# Nanobody variants against enamine deaminase RidA

Target, RidA from Pseudomonadota: MTAKRQNISSGSKFEEAFGYSRAVKVGETVYISGTIGMNFATGEVSADPVEQLRQVIRNIEPALKEAGSSLKDVVQITTYVTAPEVFQAIGPELGKIFGDIRPTNAALVVAFPVPDVTVEISATAVIGCGS

Starting nanobody (both chains numbered sequentially): EVQLLESGGGLVQPGGSLRLSCAASGFTSRTYLMSWVRQAPGKGPEWVSAIWTIIGSADYADSVKGRFTISRDNSKNTLYLQMNSLRAEDTAVYYCAKGVTKENIYFDYRGQGTLVTVSS

In silico complex, binder last:
């Protein structure tokens, strides 16, 4: 059986410019690109890292839905932040978002090519696994 | 505080050209989409063009595509609109704005505007 590939776009200009998808569905697996807390309709980035995290989730959820999935199906995330203080600030909100889902997580301190971005998440989902 | 100041408008004949500038005073914060919007006499605002400032990707309204070019300088403090093959219907006050798209013409952060008049 050959798994069918579906590339899923959020409409972000970064995807077009750099040749990537918001998500790629292959069979029952959804691979979600590193996703920043920018409003892709307006280009705005919040000063509040907790609001950036919420925007990350708003950017990811439509791609999951298009793939036939949801946050409940997320099995793995990697959380990128610009400083340990940023991770501490978003910790309670991560707990609210993922507390009943409990994906694997690696947390790393990094720099981003977009200067105001402080939070990015990469994820993998397996469709239907989170019932 | 960031202020946007448009300049370069004026009276021009049909078929002519103008280059509009938008200078940002102070530090440009937190938005990576810059836009031109125009308002003709007796009409509501019309989105003209936008540029994603990090990647340089630009979009244009159908009414100006092929005639207008949006750009910015390398310092990222000045936005330009090169307007060629001007027509009478391009007459308007032109504003630069942050975060405005063709789907959402709402601008909280705009300059005072520069008037372009296209007339014989």
């Amino acid at each position: 059986m050959t798994a069918k590939r579906q590339n899923i776009s959020s409409g972000s200009k970064f995807e077009e410019a750099f040749g990537y998808s918001r998500a790629v569905k292959v069979g029952e697996t959804v691979y979600i690109s590193g996703t920043i807390g920018m409003n892709f309709a307006t280009g705005e980035v919040s000063a509040d890292p907790v609001e950036q995290l919420r925007q990350v989730i708003r950017n990811i959820e439509p791609a999951l839905k298009e793939a036939g999935s949801s946050l409940k199906d997320v099995v793995q995330i990697t959380t990128y932040v610009t400083a340990p203080e940023v991770f501490q600030a978003i910790g309670p909100e991560l707990g609210k978002i993922f507390g009943d889902i409990r994906p694997t997580n690696a947390a790393l301190v990094v720099a981003f090519p977009v200067p105001d971005v402080t939070v990015e998440i990469s994820a993998t989902a397996v469709i239907g696994c989170g019932s | 505080e960031v202020q946007l100041l448009e300049s370069g408008g004026g009276l021009v004949q049909p078929g002519g050209s103008l280059r509009l500038s938008c200078a940002a005073s102070g530090f440009t914060s937190r938005t990576y989409l810059m836009s031109w919007v125009r308002q003709a006499p007796g009409k509501g605002p019309e989105w003209v063009s936008a540029i994603w400032t990090i990647i340089g990707s630009a979009d244009y309204a159908d009414s100006v595509k092929g005639r207008f070019t949006i750009s910015r300088d390398n310092s990222k403090n000045t936005l330009y609109l090169q307007m060629n093959s001007l027509r009478a219907e391009d007459t308007a006050v032109y504003y630069c704005a942050k975060g405005v798209t063709k789907e959402n013409i709402y601008f909280d952060y705009r300059g005072q505007g520069t008037l372009v008049t296209v007339s014989s």

All structures and binding outcomes here are predictions from a modeled interface, not measurements.

## CDR1 and CDR2 at the interface

The first variant paired Trp52Tyr with Asp59Trp in the binder's CDR2 and was predicted to be unfavorable. In the starting design, Trp52 lay against target Lys13, Phe40 and Gly43, while Asp59 formed a salt bridge with the same lysine. The variant could not be placed reliably on the target. A smaller ring at 52 or the loss of negative charge at 59 could have been responsible, and the starting design remained the baseline.

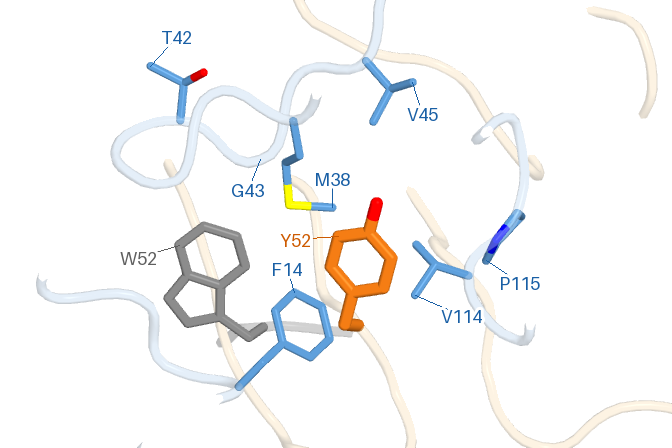
Trp52Tyr near target Phe14, Met38 and Gly43, with the old side chain gray, the new one orange and target residues blue. Throughout, dashed lines are the polar contacts of just the one model drawn; the text follows the consensus of the predictions, so the two can differ.

With Arg30Gly and Ile54Val introduced, predicted binding was about as tight as before, and neither mutation was kept. Gly30 gave up arginine's salt bridge with target Asp116 and its contact with Ala47, but its backbone hydrogen-bonded to target Val45 and Asp116. Val54 met target Phe14, as isoleucine had. Position 30 may therefore have worked largely through its backbone.

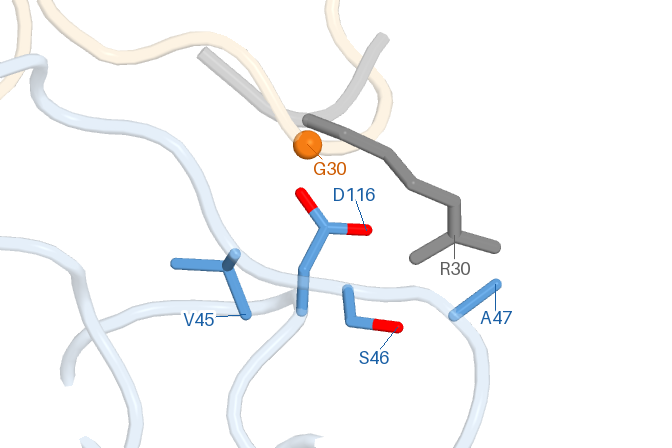
Arg30Gly beside target Val45, Ser46, Ala47 and Asp116.

When Tyr32Ala and Ile54Leu were modeled, the complex was destabilized, so the baseline stood. Tyr32 had nestled among target Met38, Val45, Val114, Pro115 and Asp116, hydrogen-bonding to Asp116 and, backbone to backbone, to Gly43. The new contacts were uncertain, but alanine has neither a ring to fill that mostly hydrophobic site nor a hydroxyl for its polar edge.

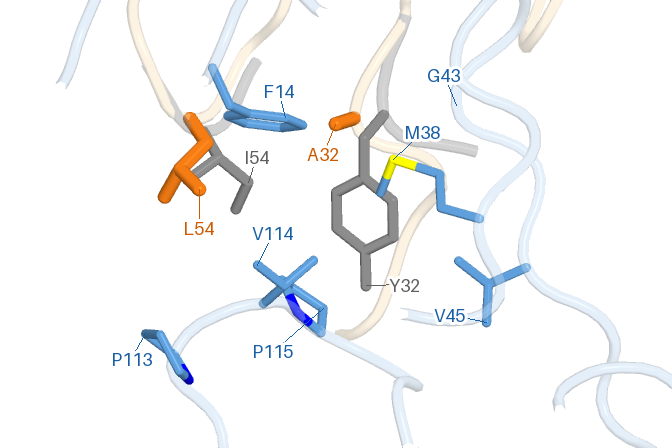
Tyr32Ala and Ile54Leu among target Phe14, Met38, Val45 and Val114.

For Trp52Leu with Asp59Glu, the prediction was reduced binding, and both were dropped. No dependable pose emerged. Glutamate preserved the charge that had paired with target Lys13, so suspicion fell on the loss of tryptophan's broad face against target Lys13, Phe40 and Gly43, although the longer acid might also have fitted poorly.

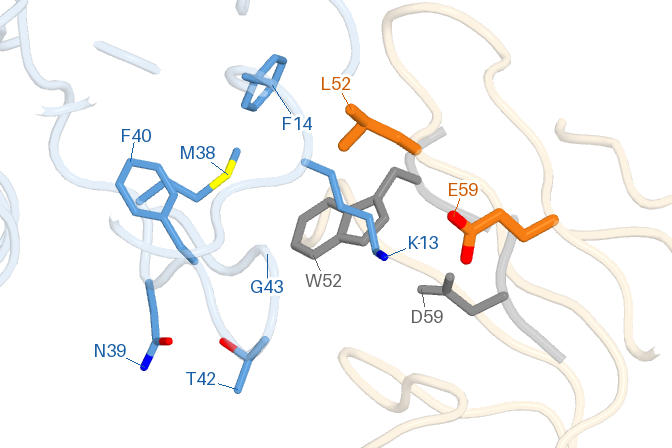
Trp52Leu and Asp59Glu near target Lys13, Phe40 and Gly43.

Judged against the baseline, the variant with Ile54Leu and Thr101Ser had a firmer predicted hold, and both mutations were carried forward. Leu54 kept the contact with target Phe14 and added Val114, while CDR3 position 101 only grazed target Ala41 before and after. Leucine's different branching plausibly let it span the two hydrophobic residues, though its effect was not isolated.

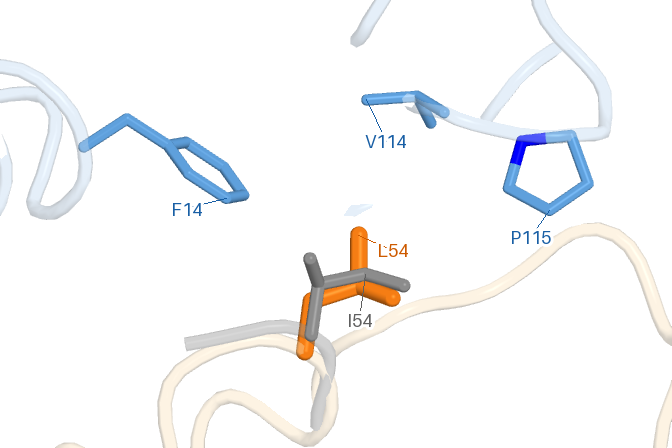
Ile54Leu beside target Phe14, Val114 and Pro115.

Arg30Lys with Leu33Tyr was predicted to be strongly unfavorable and was not kept. In the baseline, Arg30 hydrogen-bonded to the target backbone at Val45, Ser46 and Asp116 and formed a salt bridge with Asp116, while Leu33 rested on target Thr42. The variant's placement was unreliable. Since glycine had been tolerated at 30 in another pairing, crowding by Tyr33 seemed the likelier cause.

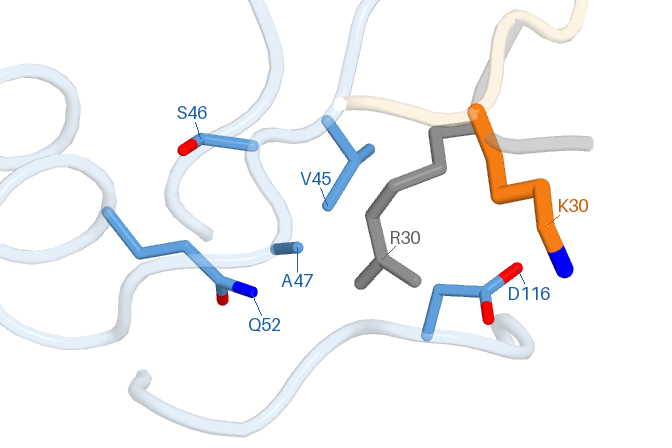
Arg30Lys near target Val45, Ser46, Gln52 and Asp116.

Once Tyr32Leu and Trp52Asp were introduced, the nanobody became a much weaker predicted binder, and the pair was discarded. It removed both the ring beside target Met38 and Val114 and the ring against target Lys13 and Phe40, leaving no trustworthy pose. An acid near that lysine apparently could not make up for the lost aromatic surfaces.

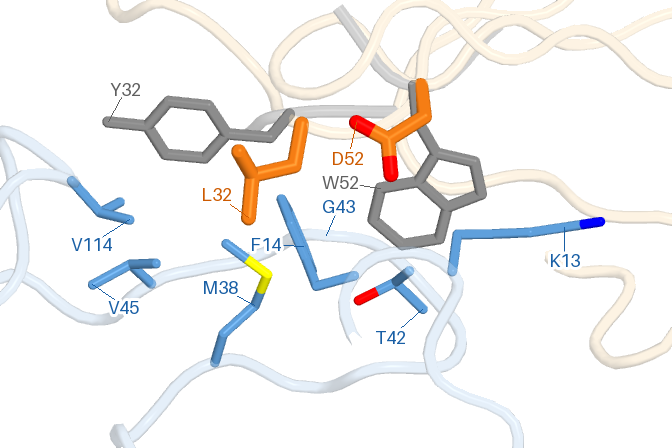
Tyr32Leu and Trp52Asp laid onto the earlier design's pose, near target Lys13, Phe14, Met38 and Val114.

Modeling Tyr32Leu with Trp52Ser greatly destabilized the complex, leaving the baseline unchanged. Again the new contacts could not be established. A neutral residue at 52 fared much like the acid, which pointed to lost packing and lost tyrosine hydrogen bonds more than to charge.

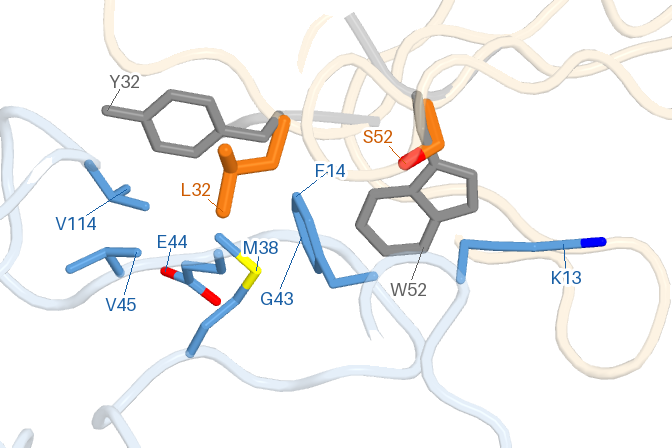
Tyr32Leu and Trp52Ser laid onto the earlier design's pose, near target Lys13, Met38, Gly43 and Val45.

## The rim of the interface

The call for Thr53Leu with Tyr106Asn was enhanced predicted binding, and this variant became the baseline. Neither position touched the target consistently, before or after. Binder Ile55 regained a contact with target Ala17 seen in the starting design. CDR2 may have shifted a little, but the contacts offered no direct explanation.

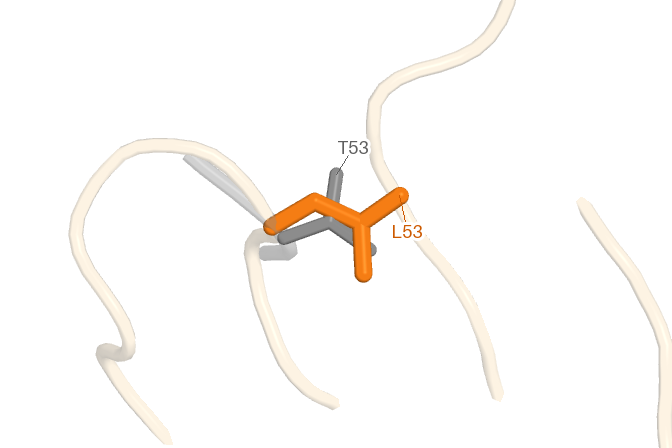
Thr53Leu, with no target residue close enough to be drawn.

Against that baseline, the variant with Ile105Val and Phe107Gly had about the same predicted hold and was not adopted. Both CDR3 positions lacked lasting target contacts with either side chain, which probably explained why smaller residues were tolerated.

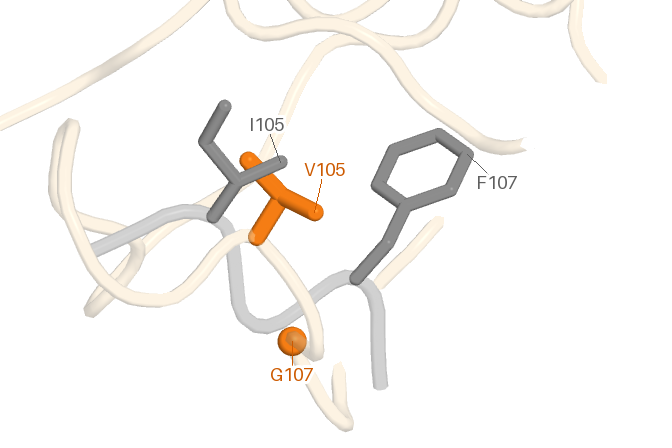
Ile105Val and Phe107Gly, with no target residue near enough to show.

Leu33Ser with Phe107Gly was computed to be favorable, and both were kept. Leu33 had leaned on target Thr42, whereas serine only brushed Thr42 and Gly43. Position 107 still made no stable contact.

Nearby, binder Thr31 traded a hydrogen bond to the target's Thr42 backbone for one to Glu44, binder Lys98 gained a salt bridge with that glutamate, and Tyr32 settled against target Gly43. A small residue at 33 may have let this target loop sit more snugly, though a contribution from Gly107 could not be excluded.

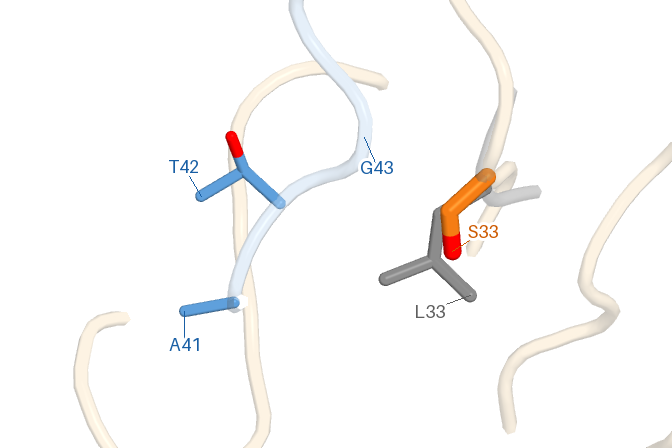
Leu33Ser beside target Ala41, Thr42 and Gly43.

With Ser57Glu and Asp108Gly in place, the nanobody became a tighter predicted binder, and both joined the baseline. Ser57 had skimmed target Lys13, but Glu57 made no persistent contact, so a new salt bridge could not be credited. Position 108 had no steady partner on the target in either form. The contacts did not explain the gain.

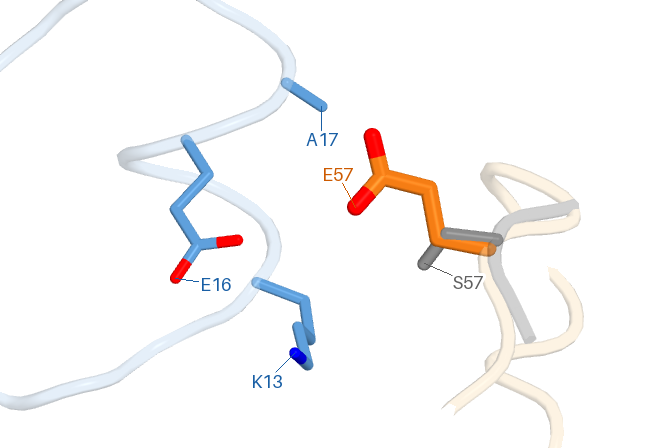
Ser57Glu near target Lys13, Glu16 and Ala17.

## CDR1 and its neighbors along the target loops

When Tyr32Asp and Leu54Val were modeled, the complex was severely destabilized, and the baseline was retained. The variant had no reliable placement. Aspartate would be expected to bury a charge in tyrosine's largely hydrophobic site, next to the like-charged target Asp116, and valine might not span target Phe14 and Val114 as leucine had.

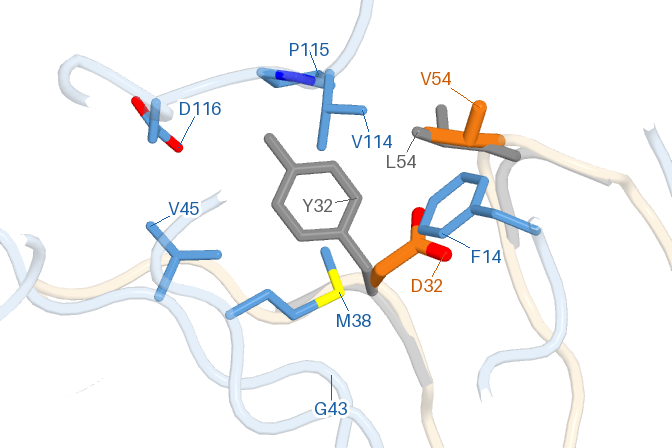
Tyr32Asp and Leu54Val among target Phe14, Met38, Val114 and Asp116.

For Tyr32Pro with Ser33Leu, the prediction was sharply reduced binding, and neither was kept. No convincing pose was found. Proline lacks tyrosine's aromatic ring and hydroxyl, and its constrained backbone might have disturbed the hydrogen bond with target Gly43. Leucine also returned bulk beside target Thr42.

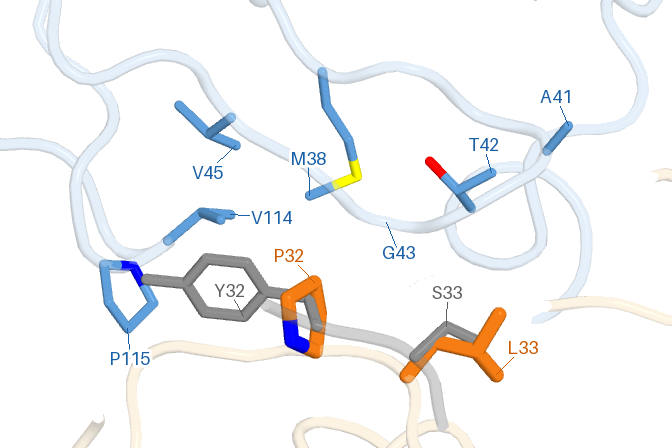
Tyr32Pro and Ser33Leu near target Met38, Thr42, Gly43 and Val45.

Compared with the baseline, the variant with Ser33Leu and Ser101Pro had a looser predicted hold and was set aside. Pro101 contacted target Ala41, as serine had, and Leu33 again pressed on target Thr42. Binder Thr31 reverted to the Thr42 backbone, both links to target Glu44 vanished, and Tyr32 lost its packing against target Gly43, though Trp52 gained target Phe14. This reversal of the earlier rearrangement supported the case for a small residue at 33.

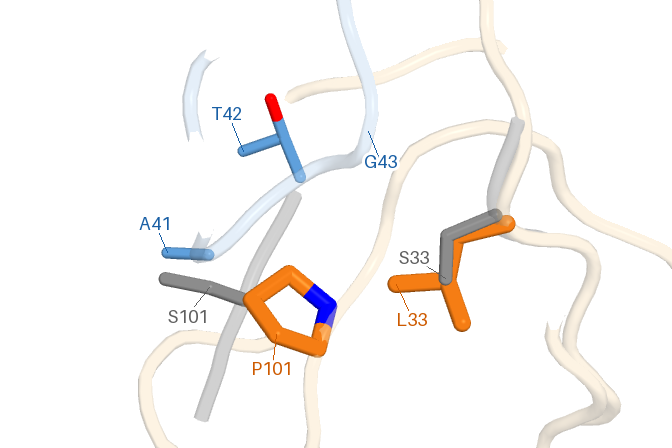
Ser101Pro and Ser33Leu beside target Ala41, Thr42 and Gly43.

Ser33Leu with Leu54Val was predicted to be highly unfavorable and was rejected. Leu33 returned to target Thr42, while Val54 lost target Phe14 and scarcely reached Val114. The salt bridge from binder Lys98 to target Glu44 broke, and Trp52 and Ser101 both left target Ala41, although Glu57 picked up target Ala17. Valine had kept its Phe14 contact in an earlier variant, so its cost probably depended on the surrounding residues and on replacing leucine instead of isoleucine.

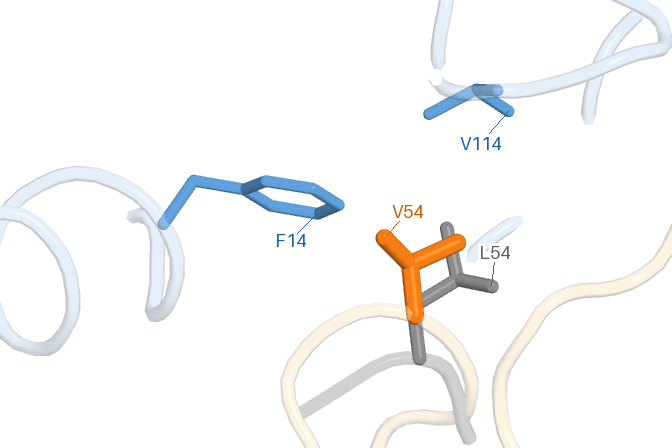
Leu54Val beside target Phe14 and Val114.

## The whole interface

The best design combined Leu33Ser, Thr53Leu, Ile54Leu, Ser57Glu, Thr101Ser, Tyr106Asn, Phe107Gly and Asp108Gly. Its predicted binding was far better than the starting design's, with moderate confidence in the modeled interface.

Final nanobody: EVQLLESGGGLVQPGGSLRLSCAASGFTSRTYSMSWVRQAPGKGPEWVSAIWLLIGEADYADSVKGRFTISRDNSKNTLYLQMNSLRAEDTAVYYCAKGVSKENINGGYRGQGTLVTVSS

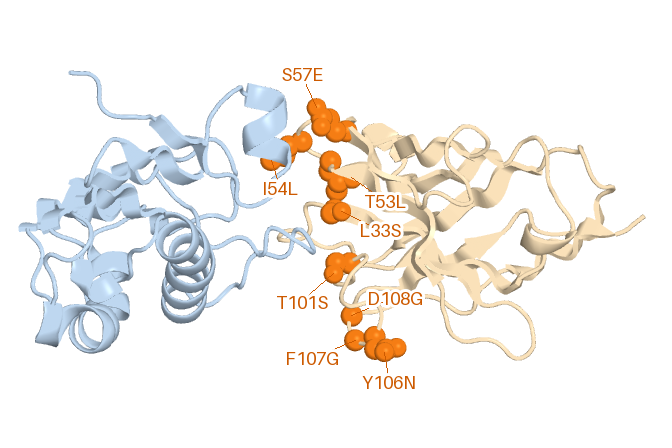
The final complex, with the target pale blue, the binder pale orange and side chains that differ from the start as orange spheres.

The predictions favored keeping two large aromatics on the binder: Tyr32, lying among target Met38, Val45, Val114 and Pro115 while hydrogen-bonding to Asp116, and Trp52, against target Lys13, Phe40, Ala41 and Gly43. Every variant that replaced either fared worse, though each carried a second mutation. Aliphatic side chains suited the adjoining patch, with Leu54 spanning target Phe14 and Val114, and Ile55 covering the target's helical Lys13, Phe14, Ala17 and Phe18.

Around this core, the favored design offered polar partners: Asp59 for target Lys13, Thr31 and Lys98 for target Glu44, and the backbone of position 30 for target Val45 and Asp116. A small serine at 33 accompanied the Glu44 links. The predictions argued against bulk at 33, against shortening Leu54 and, most consistently, against giving up Tyr32 or Trp52.